# A nanobody against a fungal DRBM domain-containing protein

The starting design is a 120-residue nanobody that sets all three CDRs against a largely helical face, and the neighboring loops, of a DRBM domain-containing protein from Omphalotaceae. All structures and binding outcomes here are computed rather than measured.

The target, possibly one domain of the full protein: MNPILPSPLISTISLSMDEFVHALNNLAQSRHLTVYYSDTHTGTQHAGVWLSIVYINGVEHGRGTGTSRKDAHAAAAKEALRVLELV

The starting nanobody: EVQLVESGGGLVQPGGSLRLSCTTSTSIFNLEKMGWYRQAPGKQRELVASIIFESLILYADSMKGRFTISRDNARNTVFLEMNNLTTEDTAVYYCNAKSVSPNLLVFKYWGQGTQVTVSS

Structure prediction before any mutation:
Amino acid sequence: MNPILPSPLISTISLSMDEFVHALNNLAQSRHLTVYYSDTHTGTQHAGVWLSIVYINGVEHGRGTGTSRKDAHAAAAKEALRVLELV
Amino acid sequence: EVQLVESGGGLVQPGGSLRLSCTTSTSIFNLEKMGWYRQAPGKQRELVASIIFESLILYADSMKGRFTISRDNARNTVFLEMNNLTTEDTAVYYCNAKSVSPNLLVFKYWGQGTQVTVSS
């Protein structure tokens, strides 16, 4: 089932979570930036949460959580793009 | 210095369509983000649509699938196709671009704006 777009609130994006990581990687390649993710798993006995922190040139630019490492990466990348005013 | 030139605005009847163009003075690949904002009389400027590189497209919720942003890399041009226009779409439409320097400074560029008027 395609997830229905997020509730019709403020903005709607119909893109996969991988597109945020891809966009950040494209920026890094284009501008010769170093991008590094620090991933940790935390959580309760029955449910875990991944936390990803993304660093650009050694400086934290975003954090994200998710039930998978991939989703946490995408959330962190999205926040970094917001900090850089691209999203 | 990056220059942005909008065209394609004008007067159109409700239900009509317009295609706006924004041509850049630099290669479009030098601009991380391009997009369209609009400002109606008495309102704040608001995002309409944006595209980051060619892979991440964002629309304001009010678009409801009526507007489409796209780019023509060979012509260094970004388009906004506007369909099924209503009087609420009357505004000055501005092209905007952003670039990110290697030391992570954000530079912003604005066009002069093009008037879109939807009126019977």
């Amino acid at each position: 089932m395609n997830p229905i777009l997020p509730s019709p609130l403020i903005s709607t994006i119909s893109l996969s979570m991988d597109e945020f990581v891809h966009a950040l990687n494209n920026l890094a390649q284009s501008r010769h930036l170093t991008v590094y993710y620090s991933d940790t798993h935390t959580g309760t006995q029955h449910a875990g949460v991944w936390l990803s922190i993304v660093y650009i040139n050694g400086v934290e630019h975003g954090r994200g959580t998710g039930t998978s490492r991939k989703d946490a990466h995408a959330a962190a990348a999205k926040e970094a793009l917001r900090v850089l005013e691209l999203v | 210095e990056v220059q942005l030139v909008e065209s394609g605005g004008g007067l159109v009847q409700p239900g009509g369509s317009l295609r706006l163009s924004c041509t850049t003075s630099t290669s479009i690949f030098n601009l991380e983000k391009m997009g369209w904002y609009r400002q109606a009389p008495g309102k704040q400027r608001e995002l309409v649509a944006s595209i980051i590189f060619e892979s991440l497209i964002l629309y304001a919720d009010s678009m409801k699938g009526r507007f489409t942003i796209s780019r023509d890399n060979a012509r260094n041009t970004v388009f906004l196709e506007m369909n099924n226009l209503t009087t609420e779409d009357t505004a000055v439409y501005y092209c905007n671009a952003k670039s990110v320097s290697p030391n992570l400074l954000v530079f912003k560029y604005w066009g002069q704006g093009t008037q879109v008027t939807v009126s019977s």

Numbering is sequential along each chain, with no antibody scheme applied. In CDR1, E32 forms a salt bridge with target R31 and lies against target L27 and L86. CDR2 places I52 on target L86, F53 on N26 and L27, L56 on L15 and F20, and L58 on V87. From CDR3, V100 meets target L27 and L86, L104 rests on L33, I56 and L84, and K108 pairs with E85.

Mutations always refer to the nanobody. Each mutant is compared with its parent, the best design up to that point.

## E32L and P102V

The mutant carrying E32L in CDR1 and P102V in CDR3 ranks lower. It has no reliable pose, so only the parent's contacts can guide us. Leucine could suit target L27 and L86, but it cannot keep the salt bridge to R31. That loss is a plausible cause, although replacing P102, which only grazes the target, could also alter the loop.

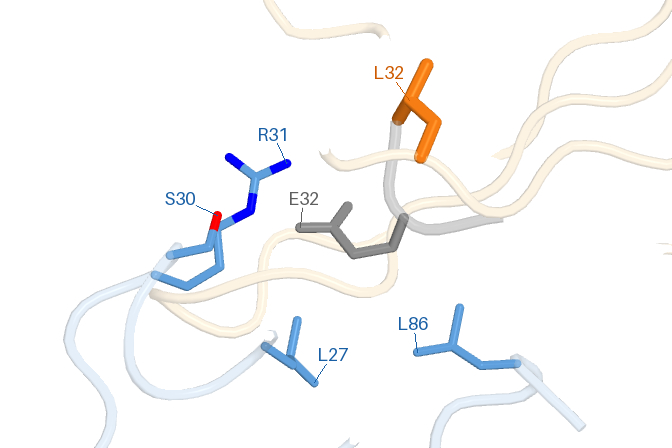
E32L laid onto the parent's pose near target L27, R31 and L86, with the old side chain gray, the new one orange and target residues blue. Here and below, any dashes link polar atoms that lie close in one sampled model; some don't hold up in repeat predictions, and the text doesn't count them.

## N30W and E32Y

Two CDR1 mutations, N30W and E32Y, are disfavored by the calculation, and the complex cannot be placed with confidence. N30 bonds to target R31 through a backbone hydrogen bond, which another side chain might preserve. Tyrosine, however, removes the charge opposite R31, and two large rings may crowd the loop.

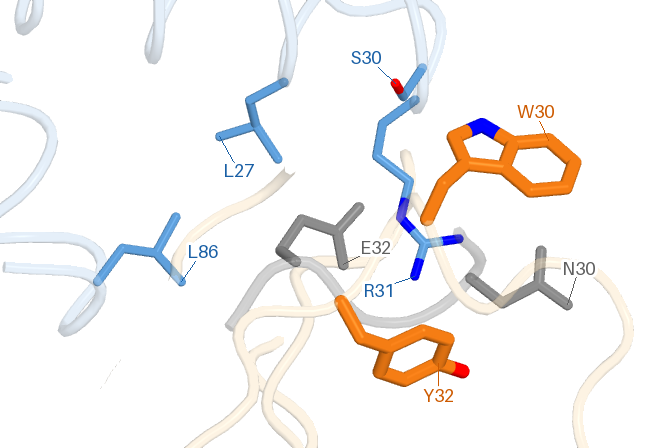
E32Y and N30W with target L27, S30, R31 and L86.

## L58P and Y59T

With L58P and Y59T in CDR2, the ranking is essentially unchanged. The pose shifts: P58 gives up leucine's contact with target V87 and only brushes L15, while nanobody L56 moves from target L15 to I13. T59 loses tyrosine's faint contacts with target S11 and T12. This edge seems tolerant of rearrangement, and the starting design remains the parent.

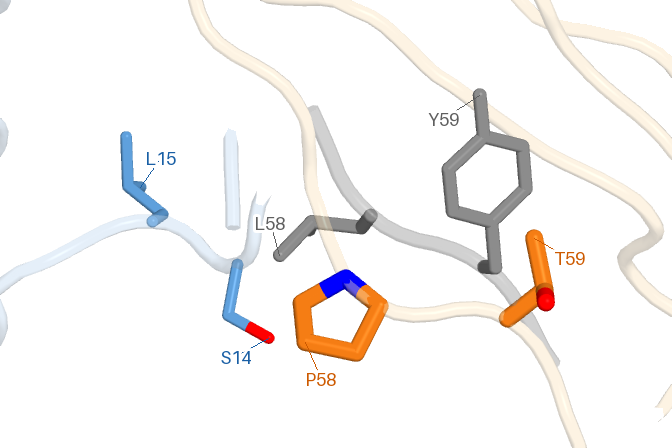
L58P and Y59T near target S14 and L15, with the old nanobody laid onto the new pose.

## L56R and I57F

Computed binding goes down with L56R and I57F, both in CDR2. No dependable pose emerges. In the parent, L56 lies on target L15 and F20, a greasy surface that probably suits a charged arginine poorly. I57 hardly reaches the target, but an effect of the larger phenylalanine cannot be excluded.

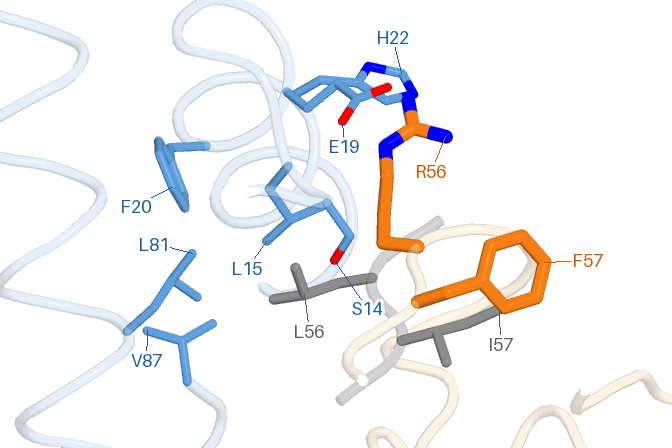
L56R and I57F with target L15, E19, F20 and V87.

## E32D and F53A

Combining E32D in CDR1 with F53A in CDR2 ranks far higher. Aspartate keeps the salt bridge to target R31 and now packs against that residue as well as L27. Where phenylalanine lay across target N26 and L27, alanine sits on A23 and makes a backbone hydrogen bond to N26.

The neighbors gain too: nanobody S55 hydrogen-bonds to target N26, F29 makes a backbone bond to R31, and I52 reaches V87, though L104 leaves target L84. I read this as two shorter side chains letting the loops settle closer to the helix, but their contributions cannot be separated. This mutant becomes the parent.

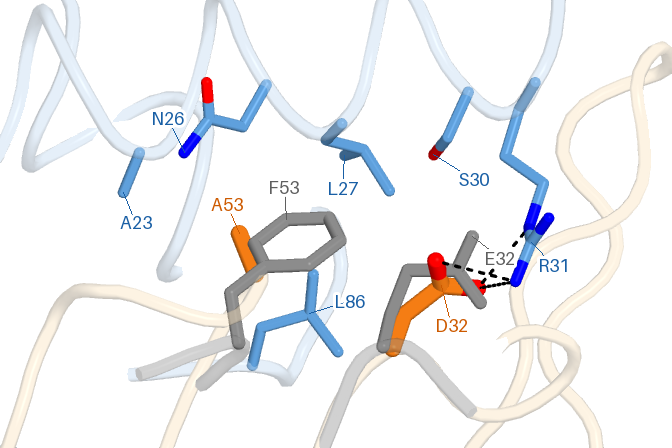
E32D and F53A with target A23, N26, L27, R31 and L86.

## K33L and Y59N

K33L in CDR1 and Y59N in CDR2 leave the ranking about where it was. Leucine lies against target L86 as lysine did, suggesting that a hydrocarbon stem is enough there. N59 drops a marginal contact with target I10, and nanobody I52 slips off V87. Neither mutation is kept.

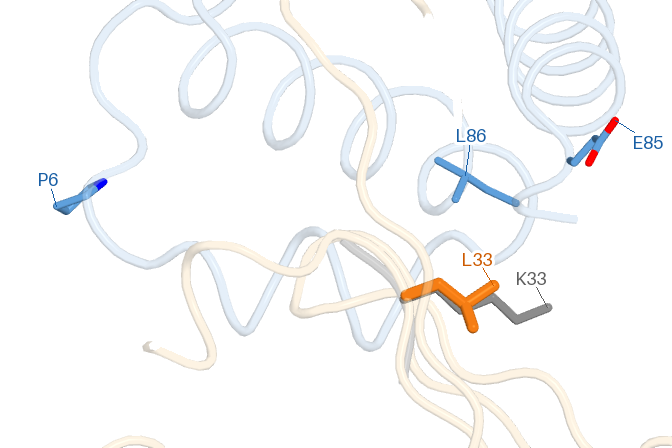
K33L with target P6, E85 and L86.

## V100Q and K108T

The CDR3 pair V100Q and K108T is strongly disfavored by the calculation, with no trustworthy pose. Glutamine puts a polar amide where valine covers target L27 and L86, and threonine removes the salt bridge to E85. Either could be responsible.

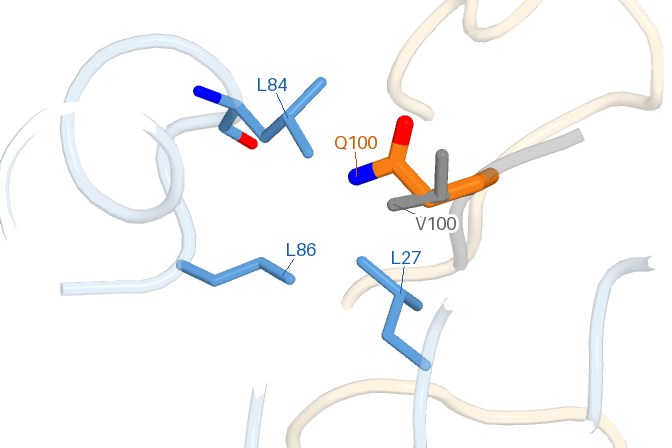
V100Q laid onto the parent's pose near target L27, L84 and L86.

## D32Y and S55T

Computed binding falls sharply for D32Y in CDR1 with S55T in CDR2. The placement is again uncertain. Tyrosine replaces the compact acid facing target R31 with a bulky neutral ring. Threonine retains a hydroxyl, but its extra methyl might disturb the hydrogen bond that S55 makes to target N26.

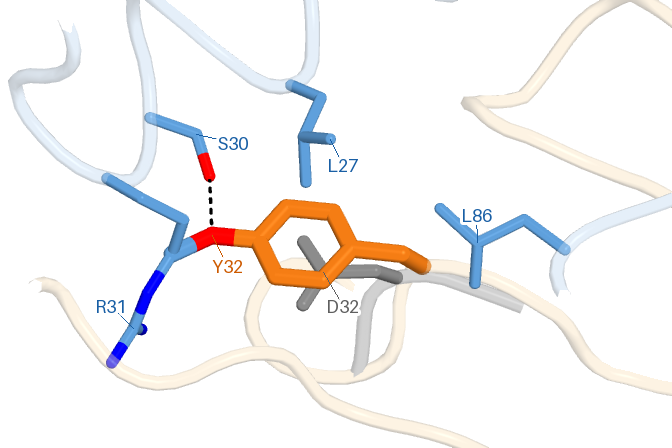
D32Y with target L27, S30, R31 and L86.

## Y59F and L104Q

Y59F in CDR2, together with L104Q in CDR3, ranks worse. F59 trades a faint touch on target I10 for packing on T12. Q104 keeps target I56, reaches L84 and hydrogen-bonds to H61, but leaves L33. The new contacts bring no net gain, perhaps because this mostly nonpolar patch prefers leucine.

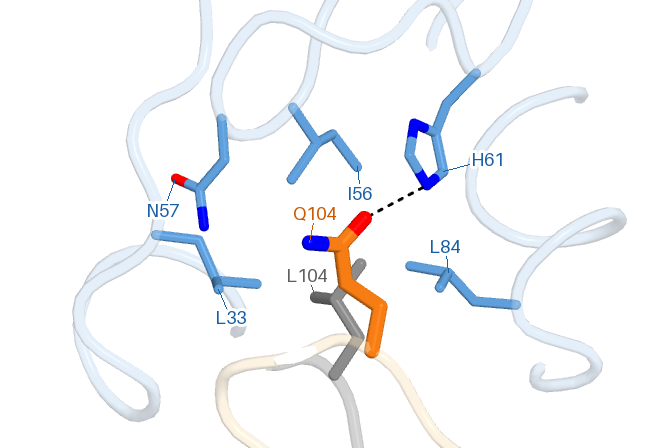
L104Q with target L33, I56, H61 and L84.

## L31M and L104Y

The calculation strongly disfavors L31M in CDR1 with L104Y in CDR3. Position 31 only skims target R31 before and after. Y104 lies on target I56, H61 and L84 and bonds to the I56 backbone, yet it too leaves L33.

Elsewhere, nanobody D32 stops packing on target R31, and V100 loses both L27 and its backbone bond to R31. The larger ring may be gaining local contacts by levering the nanobody away from the center of the site.

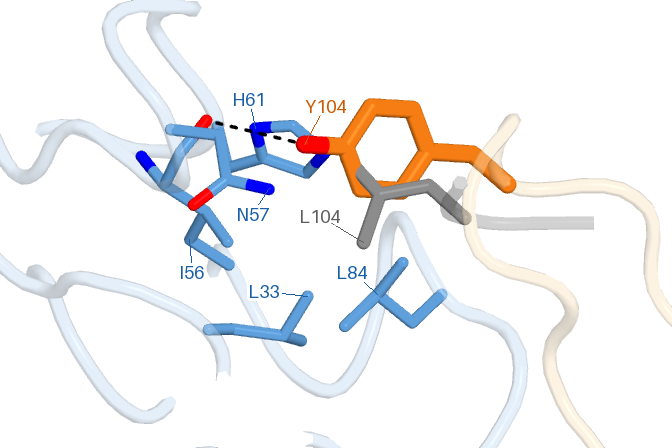
L104Y with target L33, I56, H61 and L84.

## D32S and L58Y

With D32S in CDR1 and L58Y in CDR2, the mutant ranks much lower. Serine touches target L86 but gives up L27 and the R31 salt bridge. Tyrosine makes no lasting contact where leucine met target L15 and V87. The pose shifts, and the bonds from nanobody F29 to target R31 and from S55 to N26 disappear, as if the acid had helped hold the loops in register.

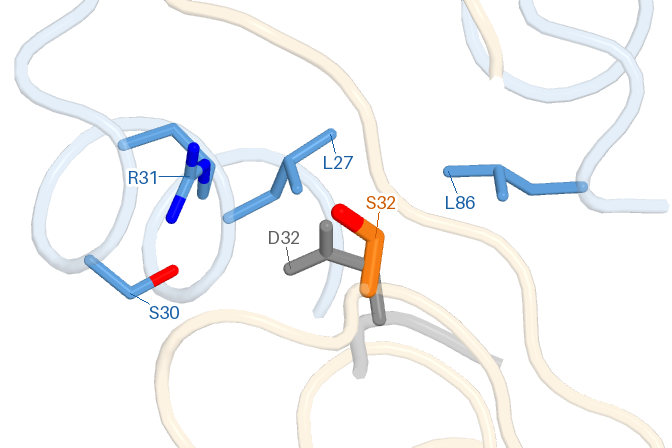
D32S with target L27, S30, R31 and L86.

## D32Q and L56I

D32Q in CDR1 plus L56I in CDR2 sends computed binding far down. Glutamine lies on target L27 and L86 but cannot form a salt bridge. Isoleucine keeps target A23 while exchanging F20 for L15 and E19. The hydrogen bonds from nanobody F29, A53 and S55 are all lost, so the missing charge, the altered branching or both probably unseat the loops.

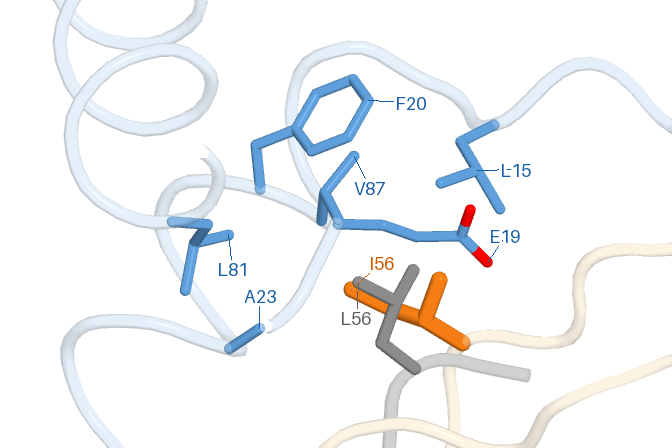
L56I with target L15, E19, F20 and A23.

## A53N and L104S

The mutant with A53N in CDR2 and L104S in CDR3 ranks far worse. Asparagine only grazes the target helix and lacks alanine's backbone bond to N26. Serine seems too short and polar to cover target L33 and I56. Nanobody K98 gains packing on target E85, but I52 loses V87 and V100 loses its bond to R31.

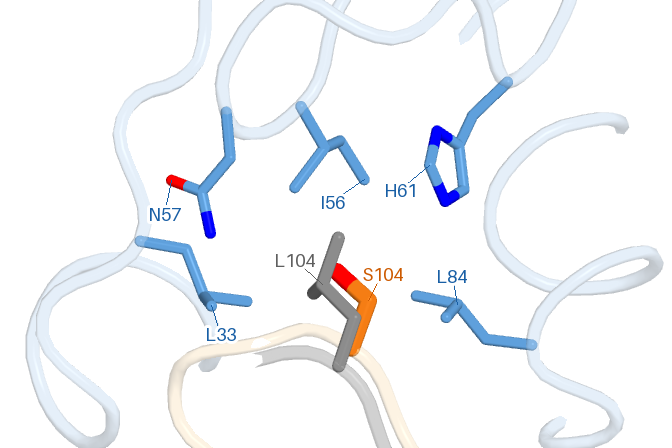
L104S with target L33, I56, H61 and L84.

## D32E and A53D

D32E in CDR1 and A53D in CDR2 are heavily disfavored, and no convincing pose is found. Glutamate made the salt bridge to target R31 in the starting design, so I suspect D53 more: it brings a charge into the close approach to target A23 and N26. The extra length at 32 may also contribute.

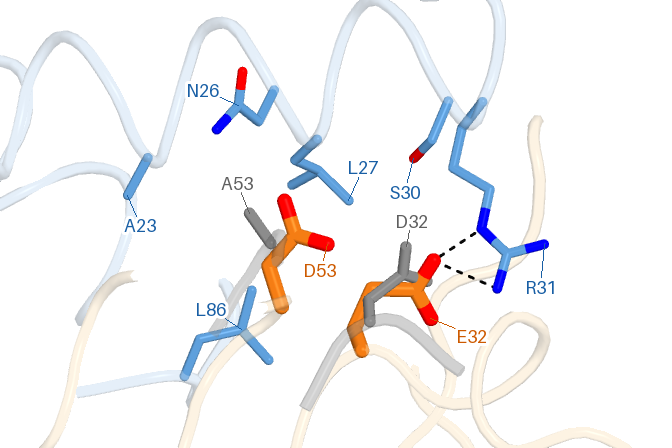
D32E and A53D with target A23, N26, L27 and R31.

## L56K and S101G

Computed binding drops steeply with L56K in CDR2 and S101G in CDR3. The pose is unresolved. Like arginine earlier, lysine puts a charge on a nonpolar patch, here target F20 and A23. S101 makes only glancing contact with target L33, though glycine could loosen the loop.

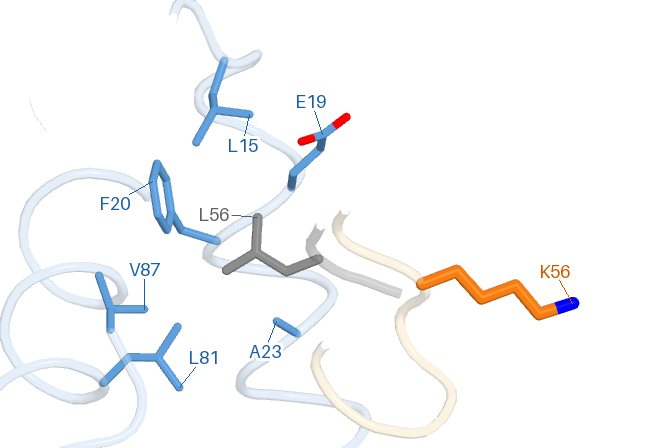
L56K laid onto the parent's pose near target L15, F20 and A23.

## I52S and P102V

I52S in CDR2 with P102V in CDR3 ranks far below the parent and yields no credible pose. Serine removes the hydrocarbon that covers target L86 and V87, a likely cost. Valine might also disturb the backbone hydrogen bond between position 102 and target N57.

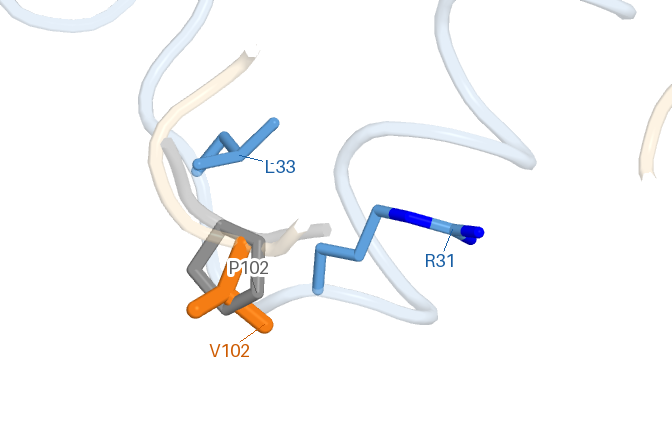
P102V with target R31 and L33.

## F29D and P102R

The ranking holds roughly level with F29D in CDR1 and P102R in CDR3. Both positions keep their backbone hydrogen bonds, 29 to target R31 and 102 to target N57. Such bonds can survive very different side chains, which may explain the tolerance. The parent stays as it is.

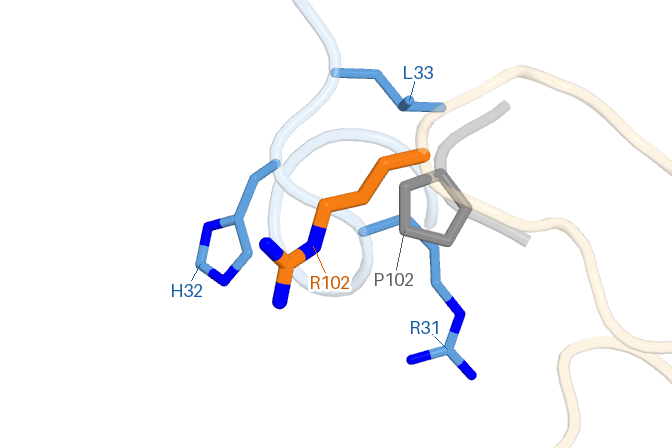
P102R with target R31, H32 and L33.

## M34I and P102R

Paired with M34I in CDR1, P102R in CDR3 is favored by the calculation. Arginine keeps the backbone bond to target N57 and now also lies against H32, a contact absent from the previous mutant. Neither methionine nor isoleucine at 34 has a steady target contact, so any effect there is presumably indirect, perhaps through loop support. Neither mutation is tested alone, and both pass into the new parent.

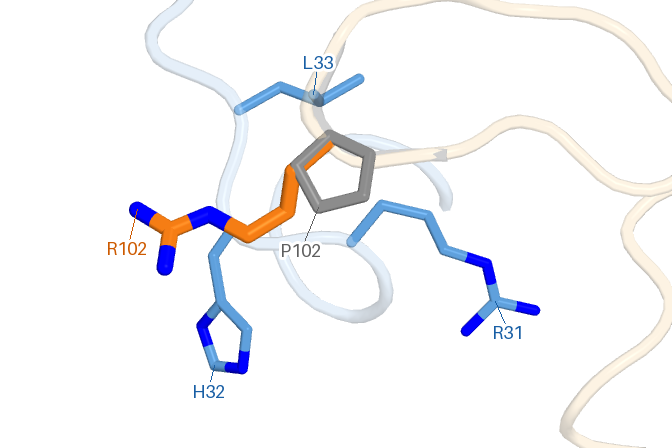
P102R with target R31, H32 and L33.

## I52V and L58I

The conservative CDR2 mutations I52V and L58I make no appreciable difference to the ranking. Valine keeps target L86 but no longer reaches V87. Isoleucine holds V87 and trades L15 for T12. Similar aliphatic side chains appear interchangeable here, and the parent is retained.

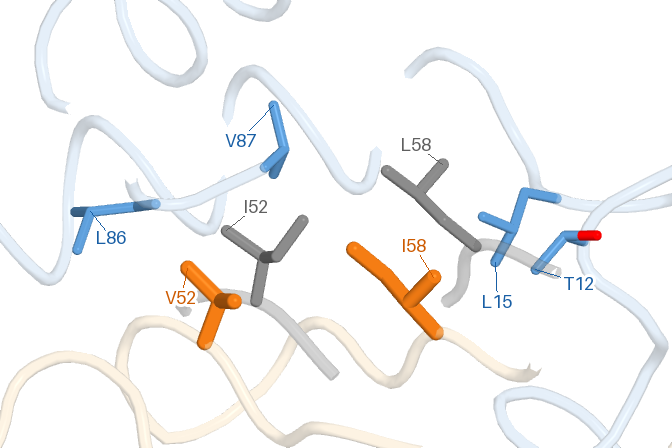
I52V and L58I with target T12, L15, L86 and V87.

## The resulting design

The best design carries E32D, M34I, F53A and P102R. It ranks far above the start, and its predicted interface is moderately confident.

Its sequence: EVQLVESGGGLVQPGGSLRLSCTTSTSIFNLDKIGWYRQAPGKQRELVASIIAESLILYADSMKGRFTISRDNARNTVFLEMNNLTTEDTAVYYCNAKSVSRNLLVFKYWGQGTQVTVSS

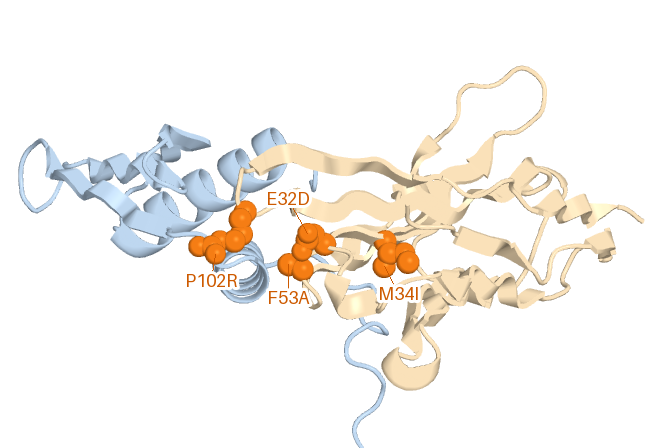
The final complex, with the target pale blue, the nanobody pale orange and the side chains that differ from the start as orange spheres.

## What this target wants

Every mutant changes two positions, so these preferences are inferences. The predictions favor an acid at nanobody position 32, opposite target R31, best as aspartate paired with alanine at 53. That combination accompanies hydrogen bonds from nanobody 53 and 55 to target N26, and from 29 to target R31.

Around this polar center, they favor medium-sized aliphatic side chains: isoleucine or valine at 52 on target L86, leucine at 56 on F20 and A23, valine at 100 on L27 and L86, and leucine at 104 on L33 and I56. K108 is worth keeping opposite target E85, and arginine at 102, alongside isoleucine at 34, adds a contact with target H32. Nanobody positions 29, 33 and 59 look more permissive, as does 58 to a degree.

The calculation disfavors mutants with a neutral residue at 32, asparagine or aspartate at 53, a positive charge at 56, or polar replacements at 52, 100 and 104. Above all, it favors keeping the close fit against target N26, L27 and R31 over collecting extra contacts at the rim.